The starting design is a 119-residue nanobody modelled against a DUF3718 domain-containing protein from Gammaproteobacteria. All structures and binding changes here come from computation, not measurement.

Target: MKPLNLCFVILFFSLPIMANEFSQANKLSKTPGFDKIKLTYEKCVLTKGVRFAKVSTLSETIKFAPLACKRELLAIRKFFLHSAFKQAVIIELVDSIRAGVEIDLINTVYKERLKYVK

Starting nanobody: QVQLVESGGGLVQAGGSLRLSCAASGIIFIVPGMGWYRQAPGKERELVAGIFRKSGITYYADSVKGRFTISRDNAKNTVYLQMNSLKPEDTAVYYCAAHSLGRKPTTYWGQGTQVTVSS

A model of the two together, with the target as the first chain:
Amino acid sequence: MKPLNLCFVILFFSLPIMANEFSQANKLSKTPGFDKIKLTYEKCVLTKGVRFAKVSTLSETIKFAPLACKRELLAIRKFFLHSAFKQAVIIELVDSIRAGVEIDLINTVYKERLKYVK
Amino acid sequence: QVQLVESGGGLVQAGGSLRLSCAASGIIFIVPGMGWYRQAPGKERELVAGIFRKSGITYYADSVKGRFTISRDNAKNTVYLQMNSLKPEDTAVYYCAAHSLGRKPTTYWGQGTQVTVSS
């Protein structure tokens, strides 16, 4: 039985040492496992958002739903820490993903509230 | 989500200079990287230069290194490509691009601007 962790580590280090971080970031959508980690975070935030909206104000929901998913966001950061990206790039990439998911959260919560305005 | 408008292309003699601009609008904080690609007739589109919006970390293709400079003005949401010492081989349509890692990873493209370098 071959160790799964060793194969994963070898694959991770065998990813081409990209000539540049810009090109590597552009190709992340094709990297196995990344979509799953990103989807896990997104699903957590939107699910918490819908649930919190039932018992909280709008501003509380938008503030606290992402905080309840901090572990899932850290998993995305951890994925990038095993890459060749510079630290400043990792911060920037994680921030862009968080911001995109938080836009989706806001839209989802407002859509739910609009159902009850009529 | 993100709209890109290029300007600054044109016709120039070999050894000359041009400056391309790319103004971005929309939800720009979801695009960590912007850059310039070029496509000559019959060739594949290639990355020329790229920049990360917040960190300012840059990349250059080997064929343009030392001649081209990418820069940004975040107050104007604009990225520039200063092209010096132009060669006929630099003749191409230049495209501004912005890369998103959102729910559906997406590359946003400008319409392109022609750069022609005559001998």

Numbering runs sequentially along each chain, not by an antibody scheme. The nanobody sits on a mostly helical surface. Its CDR1 lies against target Leu93, Ser96, Ala99 and Ile103. In CDR2, Phe52 covers target Glu21, Phe22 and Val89, while residues 53 to 55 hydrogen-bond to target Glu92. In CDR3, Leu101 rests on target Leu93 and Ile97. Each round mutates the nanobody and compares it with the parent, the best design so far.

Q: Should Gly33 to His, Phe52 to Lys and Leu101 to Phe go together into affinity maturation?

A: No; they are predicted to undermine binding severely. No reliable docking emerges. A charge replaces the ring beside target Phe22 and Val89 while two other positions gain bulk, so the cause cannot be singled out.

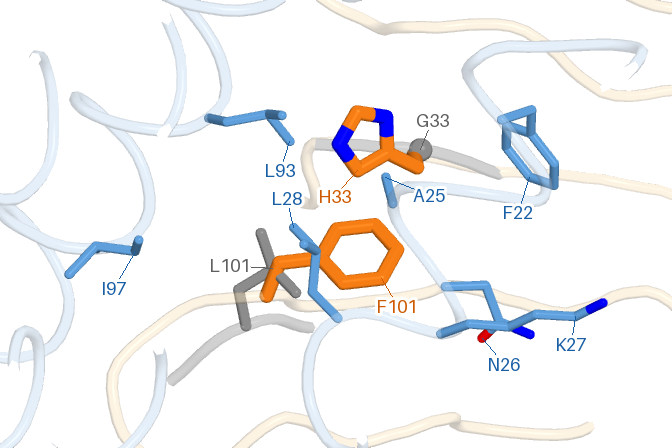
Leu101 to Phe and Gly33 to His, overlaid on the parent's pose near target Phe22, Leu93 and Ile97, with old side chains gray, new ones orange and target residues blue. In every panel, a dashed line is a polar contact in that particular model; the description keeps to bonds found in a majority of the models.

Q: Would the Ile51 to Val variant bind better or worse than the parent?

A: Neither; the prediction is about the same, and the parent stays. Both side chains only graze target Phe22, so one methyl group probably matters little.

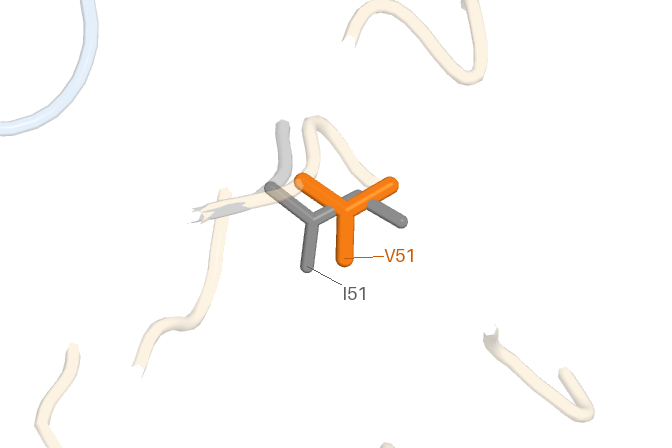
Ile51 to Val, with no target residue close enough to draw.

Q: Does Gly33 to Asp give better affinity than the parent has?

A: No, computed affinity is about equal, and it is not kept. Glycine brushes target Phe22, whereas aspartate finds no steady partner. Nanobody Leu47 and Tyr59 lose contacts and Phe52 gains one with target Glu92, to little net effect.

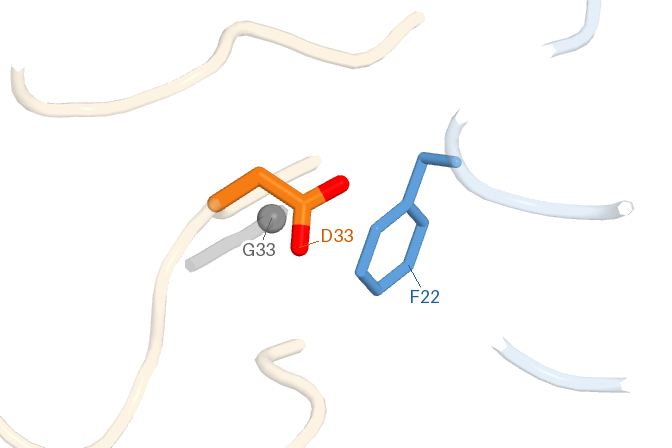
Gly33 to Asp beside target Phe22.

Q: Should Phe52 to Val go forward?

A: No; it seems to weaken predicted binding. The model cannot place this variant with confidence. Valine is hydrophobic but probably too short to span target Glu21, Phe22 and Val89 as the ring does.

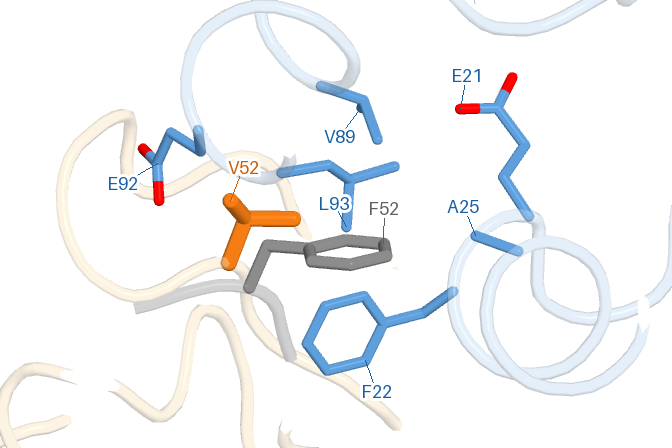
Phe52 to Val among target Glu21, Phe22, Val89 and Glu92.

Q: Would a variant with Gly33 to Val, Phe52 to Asp and Lys54 to Tyr bind better or worse?

A: Far worse, by prediction, with no dependable pose. Aspartate would bring negative charge near target Glu21 and Glu92, and tyrosine cannot make Lys54's salt bridge to target Asp95. Either could contribute, as could the valine.

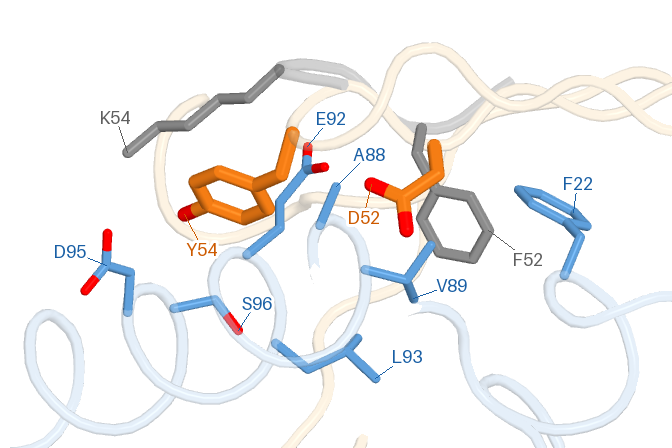
Phe52 to Asp and Lys54 to Tyr, overlaid on the parent's pose near target Phe22, Glu92 and Asp95.

Q: Does Gly50 to Trp improve affinity?

A: No, modelled affinity is poorer. Tryptophan presses against target Phe22, which glycine hardly reaches, but the nanobody shifts and its Phe52 loses that same partner. The new ring appears to displace a useful one.

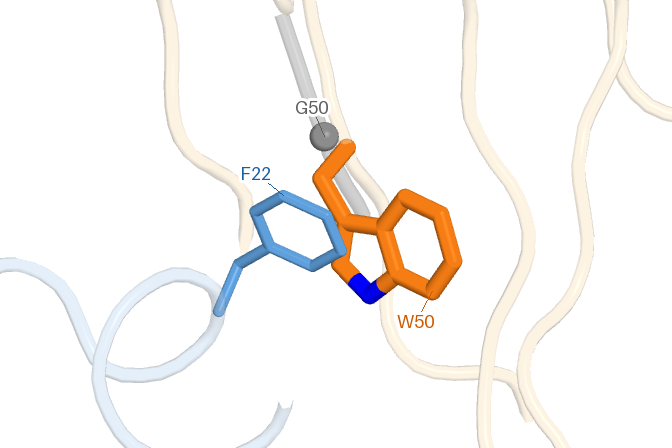
Gly50 to Trp beside target Phe22.

Q: Should Phe52 to Ile go forward?

A: No; predicted binding falls sharply. As with valine, the docking becomes uncertain, suggesting that a branched hydrophobic group cannot stand in for the flat ring against target Phe22 and Val89.

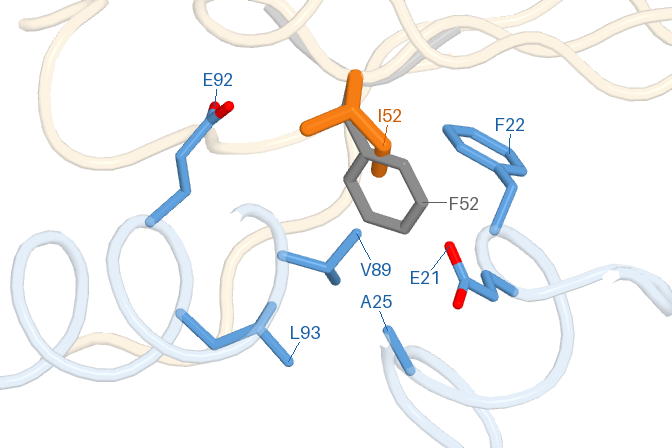
Phe52 to Ile among target Glu21, Phe22, Val89 and Glu92.

Q: Would the Gly102 to Thr variant bind better or worse?

A: Far better, according to the model, and it becomes the parent. Glycine's backbone hydrogen bond to target Lys38 gives way to threonine nestling against target Ile97, while nanobody Arg103 loses its packing with target Glu42. Threonine's methyl group suits a hydrophobic neighbor, and its branching may also steady CDR3.

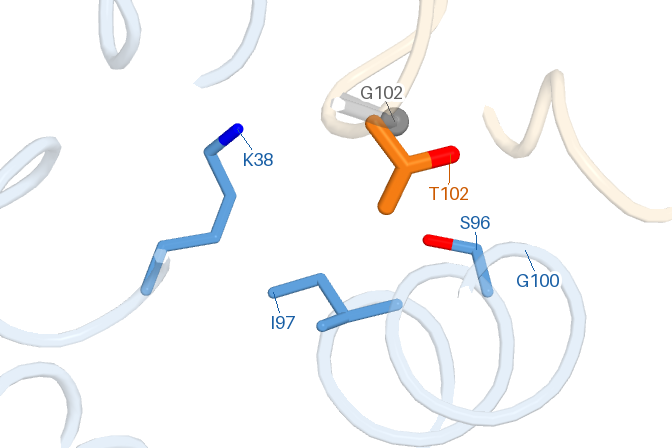
Gly102 to Thr near target Lys38, Ser96, Ile97 and Gly100.

Q: Does Phe29 to Ser improve affinity?

A: No, predicted affinity is poorer. In this parent, phenylalanine only skims target Ser96 and Ala99. Serine skims these and Ile103, so the contacts do not explain the loss.

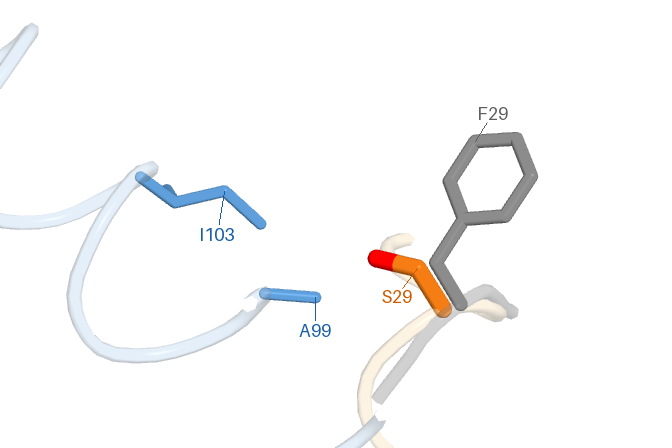
Phe29 to Ser near target Ala99 and Ile103.

Q: Should Ile57 to Asp, Tyr59 to His and Leu101 to Asn go forward together?

A: No; expected binding is much weaker. Aspartate forms a salt bridge with target Lys86 but sits near the like-charged Glu21, and histidine hydrogen-bonds to target Asn20. Asparagine bonds to target Ser96 and the Leu93 backbone but loses leucine's contact with Leu28, while nanobody Thr102 leaves target Ile97. The polar gains may not repay the repulsion and lost hydrophobic contact, though no mutation is isolated.

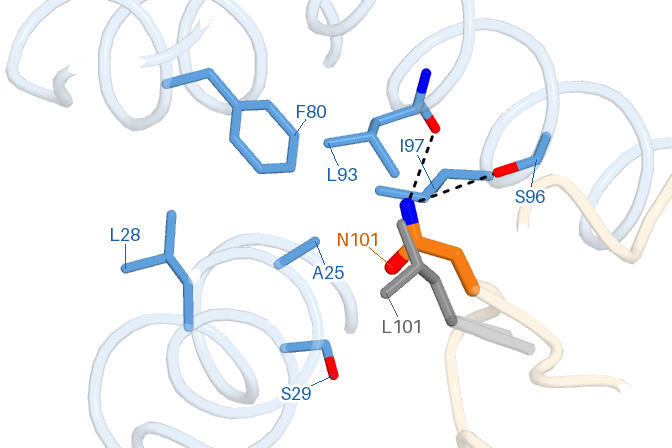
Leu101 to Asn among target Leu28, Leu93, Ser96 and Ile97.

Q: Would the Phe29 to Val variant bind better or worse?

A: Better, in the prediction, so it joins Thr102 in the parent. Valine settles against target Ala99, which phenylalanine only brushes here. A compact hydrophobic group seems to fit this spot on the helix in the current loop.

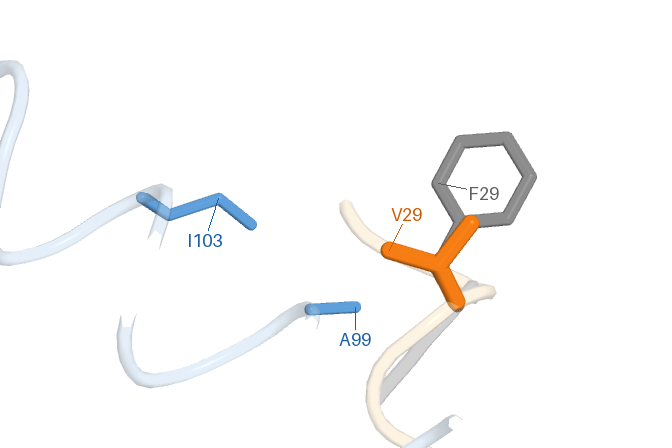
Phe29 to Val near target Ala99 and Ile103.

Q: Do Val31 to Ile, Pro32 to Tyr and Thr102 to Gly together improve affinity?

A: No, computed affinity is far poorer, and no trustworthy pose results. Val31 has no steady contact to lose, but Pro32 lies against target Glu92, Leu93 and Ser96, and Thr102 against Ile97 and Gly100. Reversing the helpful threonine mutation may be part of the cost.

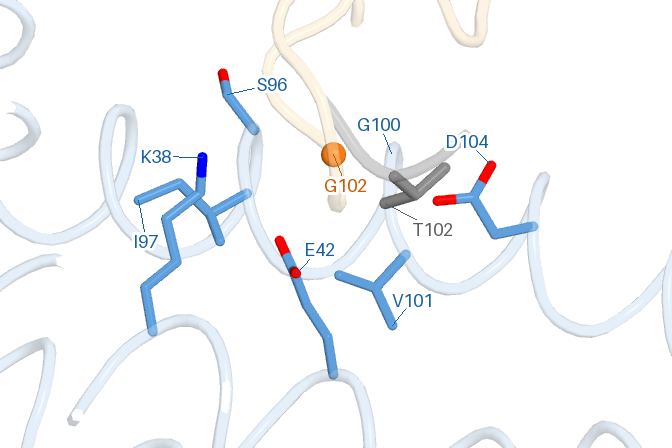
Thr102 to Gly near target Lys38, Ile97 and Gly100.

Q: Should Pro32 to Tyr go forward on its own?

A: No; it is predicted to damage binding badly, again leaving the placement unresolved. This mutation alone could account for the previous round. With these neighbors, the loop may be unable to seat a large ring where proline meets target Leu93 and Ser96.

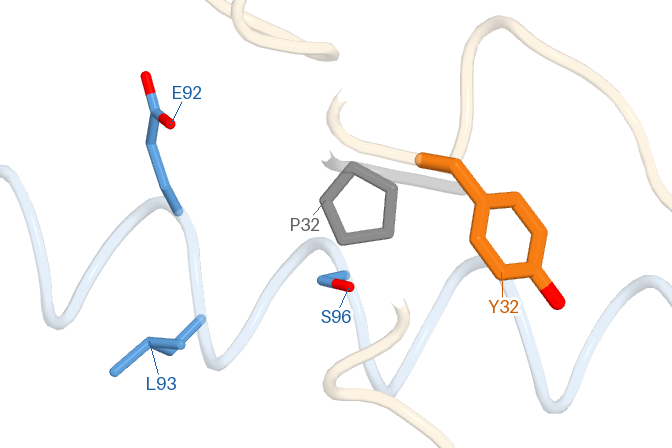
Pro32 to Tyr near target Glu92, Leu93 and Ser96.

Q: Would a variant with Val29 to Phe, Phe52 to Leu and Tyr59 to Gln bind better or worse?

A: Far worse, as modelled. Position 29 loses target Ala99. Leucine reaches target Val89 and Glu92 but gives up Glu21, Phe22 and Ala25. Glutamine trades tyrosine's contact with target Asn20 for a hydrogen bond to Glu21, which apparently cannot compensate.

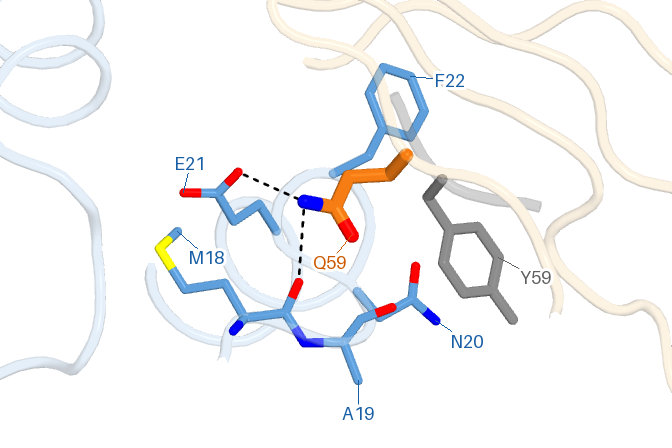
Tyr59 to Gln near target Asn20, Glu21 and Phe22.

Q: Does Ser55 to Gln improve affinity?

A: No, expected affinity is poorer. Glutamine keeps the backbone hydrogen bond to target Glu92 and touches Ala88, but loses serine's side-chain bond to Glu92. Nanobody His99 also loses its bond to target Asn26. The longer side chain may fit this polar spot less well.

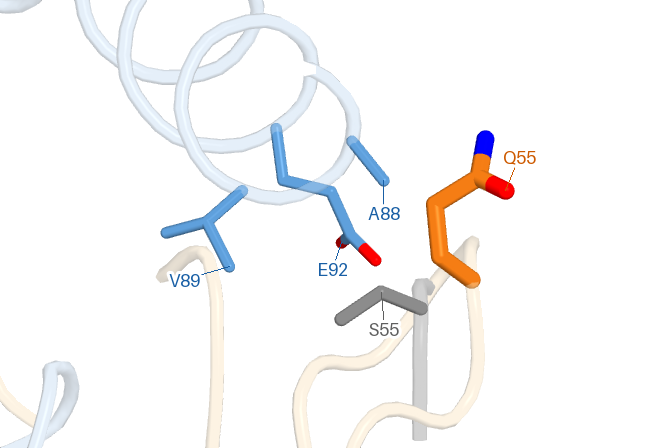
Ser55 to Gln near target Ala88, Val89 and Glu92.

Q: Should Phe52 to Leu go forward on its own?

A: No; predicted binding drops steeply. Leucine again holds target Val89 and Glu92 while abandoning Glu21, Phe22 and Ala25, and CDR3 loses contacts with target Asn26, Leu28 and Ile97. The ring seems to tie two stretches of the target together in a way valine, isoleucine and leucine cannot.

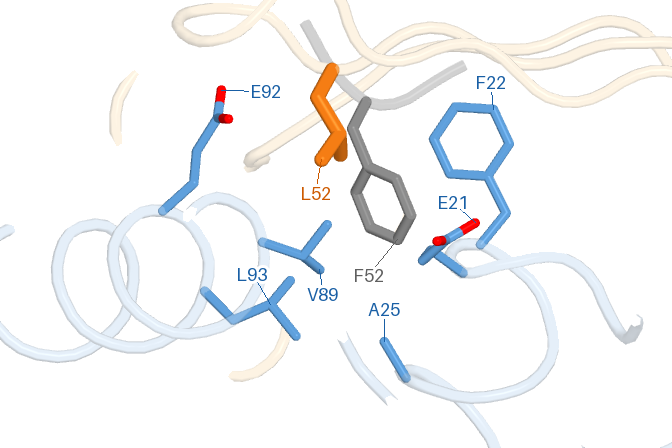
Phe52 to Leu among target Glu21, Phe22, Ala25, Val89 and Glu92.

Q: Would a variant with Val29 to Ser, Pro32 to Tyr and Ser55 to Asn bind better or worse?

A: Better, by prediction, and all three are kept. Tyrosine retains proline's partners and reaches across to hydrogen-bond with target Asn26 and the backbones of Ala25 and Asn26. Asparagine loses serine's side-chain bond to target Glu92, keeps the backbone one and adds a bond to the Ala88 backbone. Serine at 29 makes only light contact, but nanobody Ile27 gains target Ile103, and Ile30 gains Ala99 and a backbone bond to Ser96.

Ser29 and Tyr32 each lower predicted binding when introduced alone into earlier parents. Perhaps the small serine lets CDR1 settle around the tyrosine, but Asn55 arrives with them, so credit belongs to the combination.

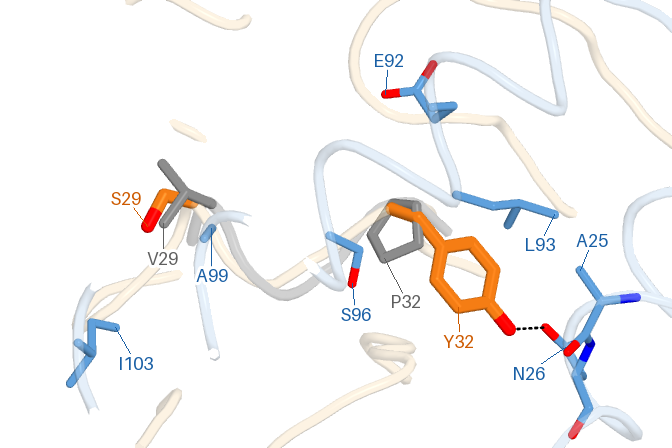
Pro32 to Tyr and Val29 to Ser near target Ala25, Asn26, Leu93, Ser96 and Ala99.

This last variant is the best overall, with a confidently modelled interface and far better predicted binding than the start. It carries Phe29 to Ser, Pro32 to Tyr, Ser55 to Asn and Gly102 to Thr.

Final nanobody: QVQLVESGGGLVQAGGSLRLSCAASGIISIVYGMGWYRQAPGKERELVAGIFRKNGITYYADSVKGRFTISRDNAKNTVYLQMNSLKPEDTAVYYCAAHSLTRKPTTYWGQGTQVTVSS

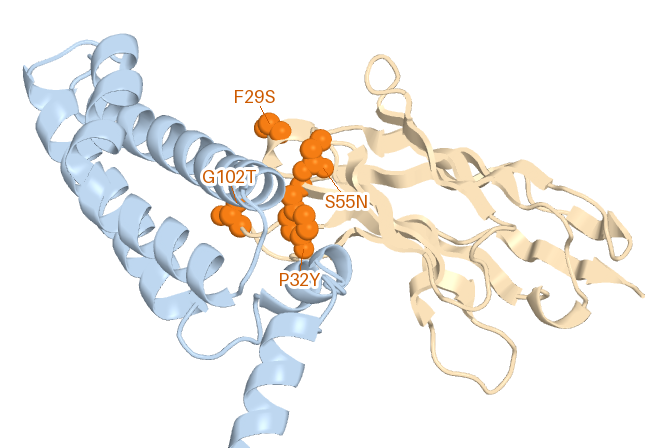
The final complex, with the target pale blue, the nanobody pale orange and the side chains that differ from the start as orange spheres.

For this target, the predictions favor phenylalanine at nanobody position 52, spanning target Phe22 and Val89. The best design also keeps hydrophobic Leu101 against target Leu28, Leu93 and Ile97, Lys54 paired with target Asp95, and a short polar residue at 55 near target Glu92. Threonine is strongly preferred to glycine at 102, although its contact with target Ile97 does not persist in the final model. Tyr32 reaches target Asn26, but is favored only alongside Ser29 and Asn55; with Pro32, valine is the best choice tried at 29.

The predictions argue against aliphatic replacements at 52, tryptophan at 50 and glutamine at 55, and more tentatively against acidic side chains near target Glu21 and Glu92. They also show that a mutation rejected alone can deserve another trial with different neighbors.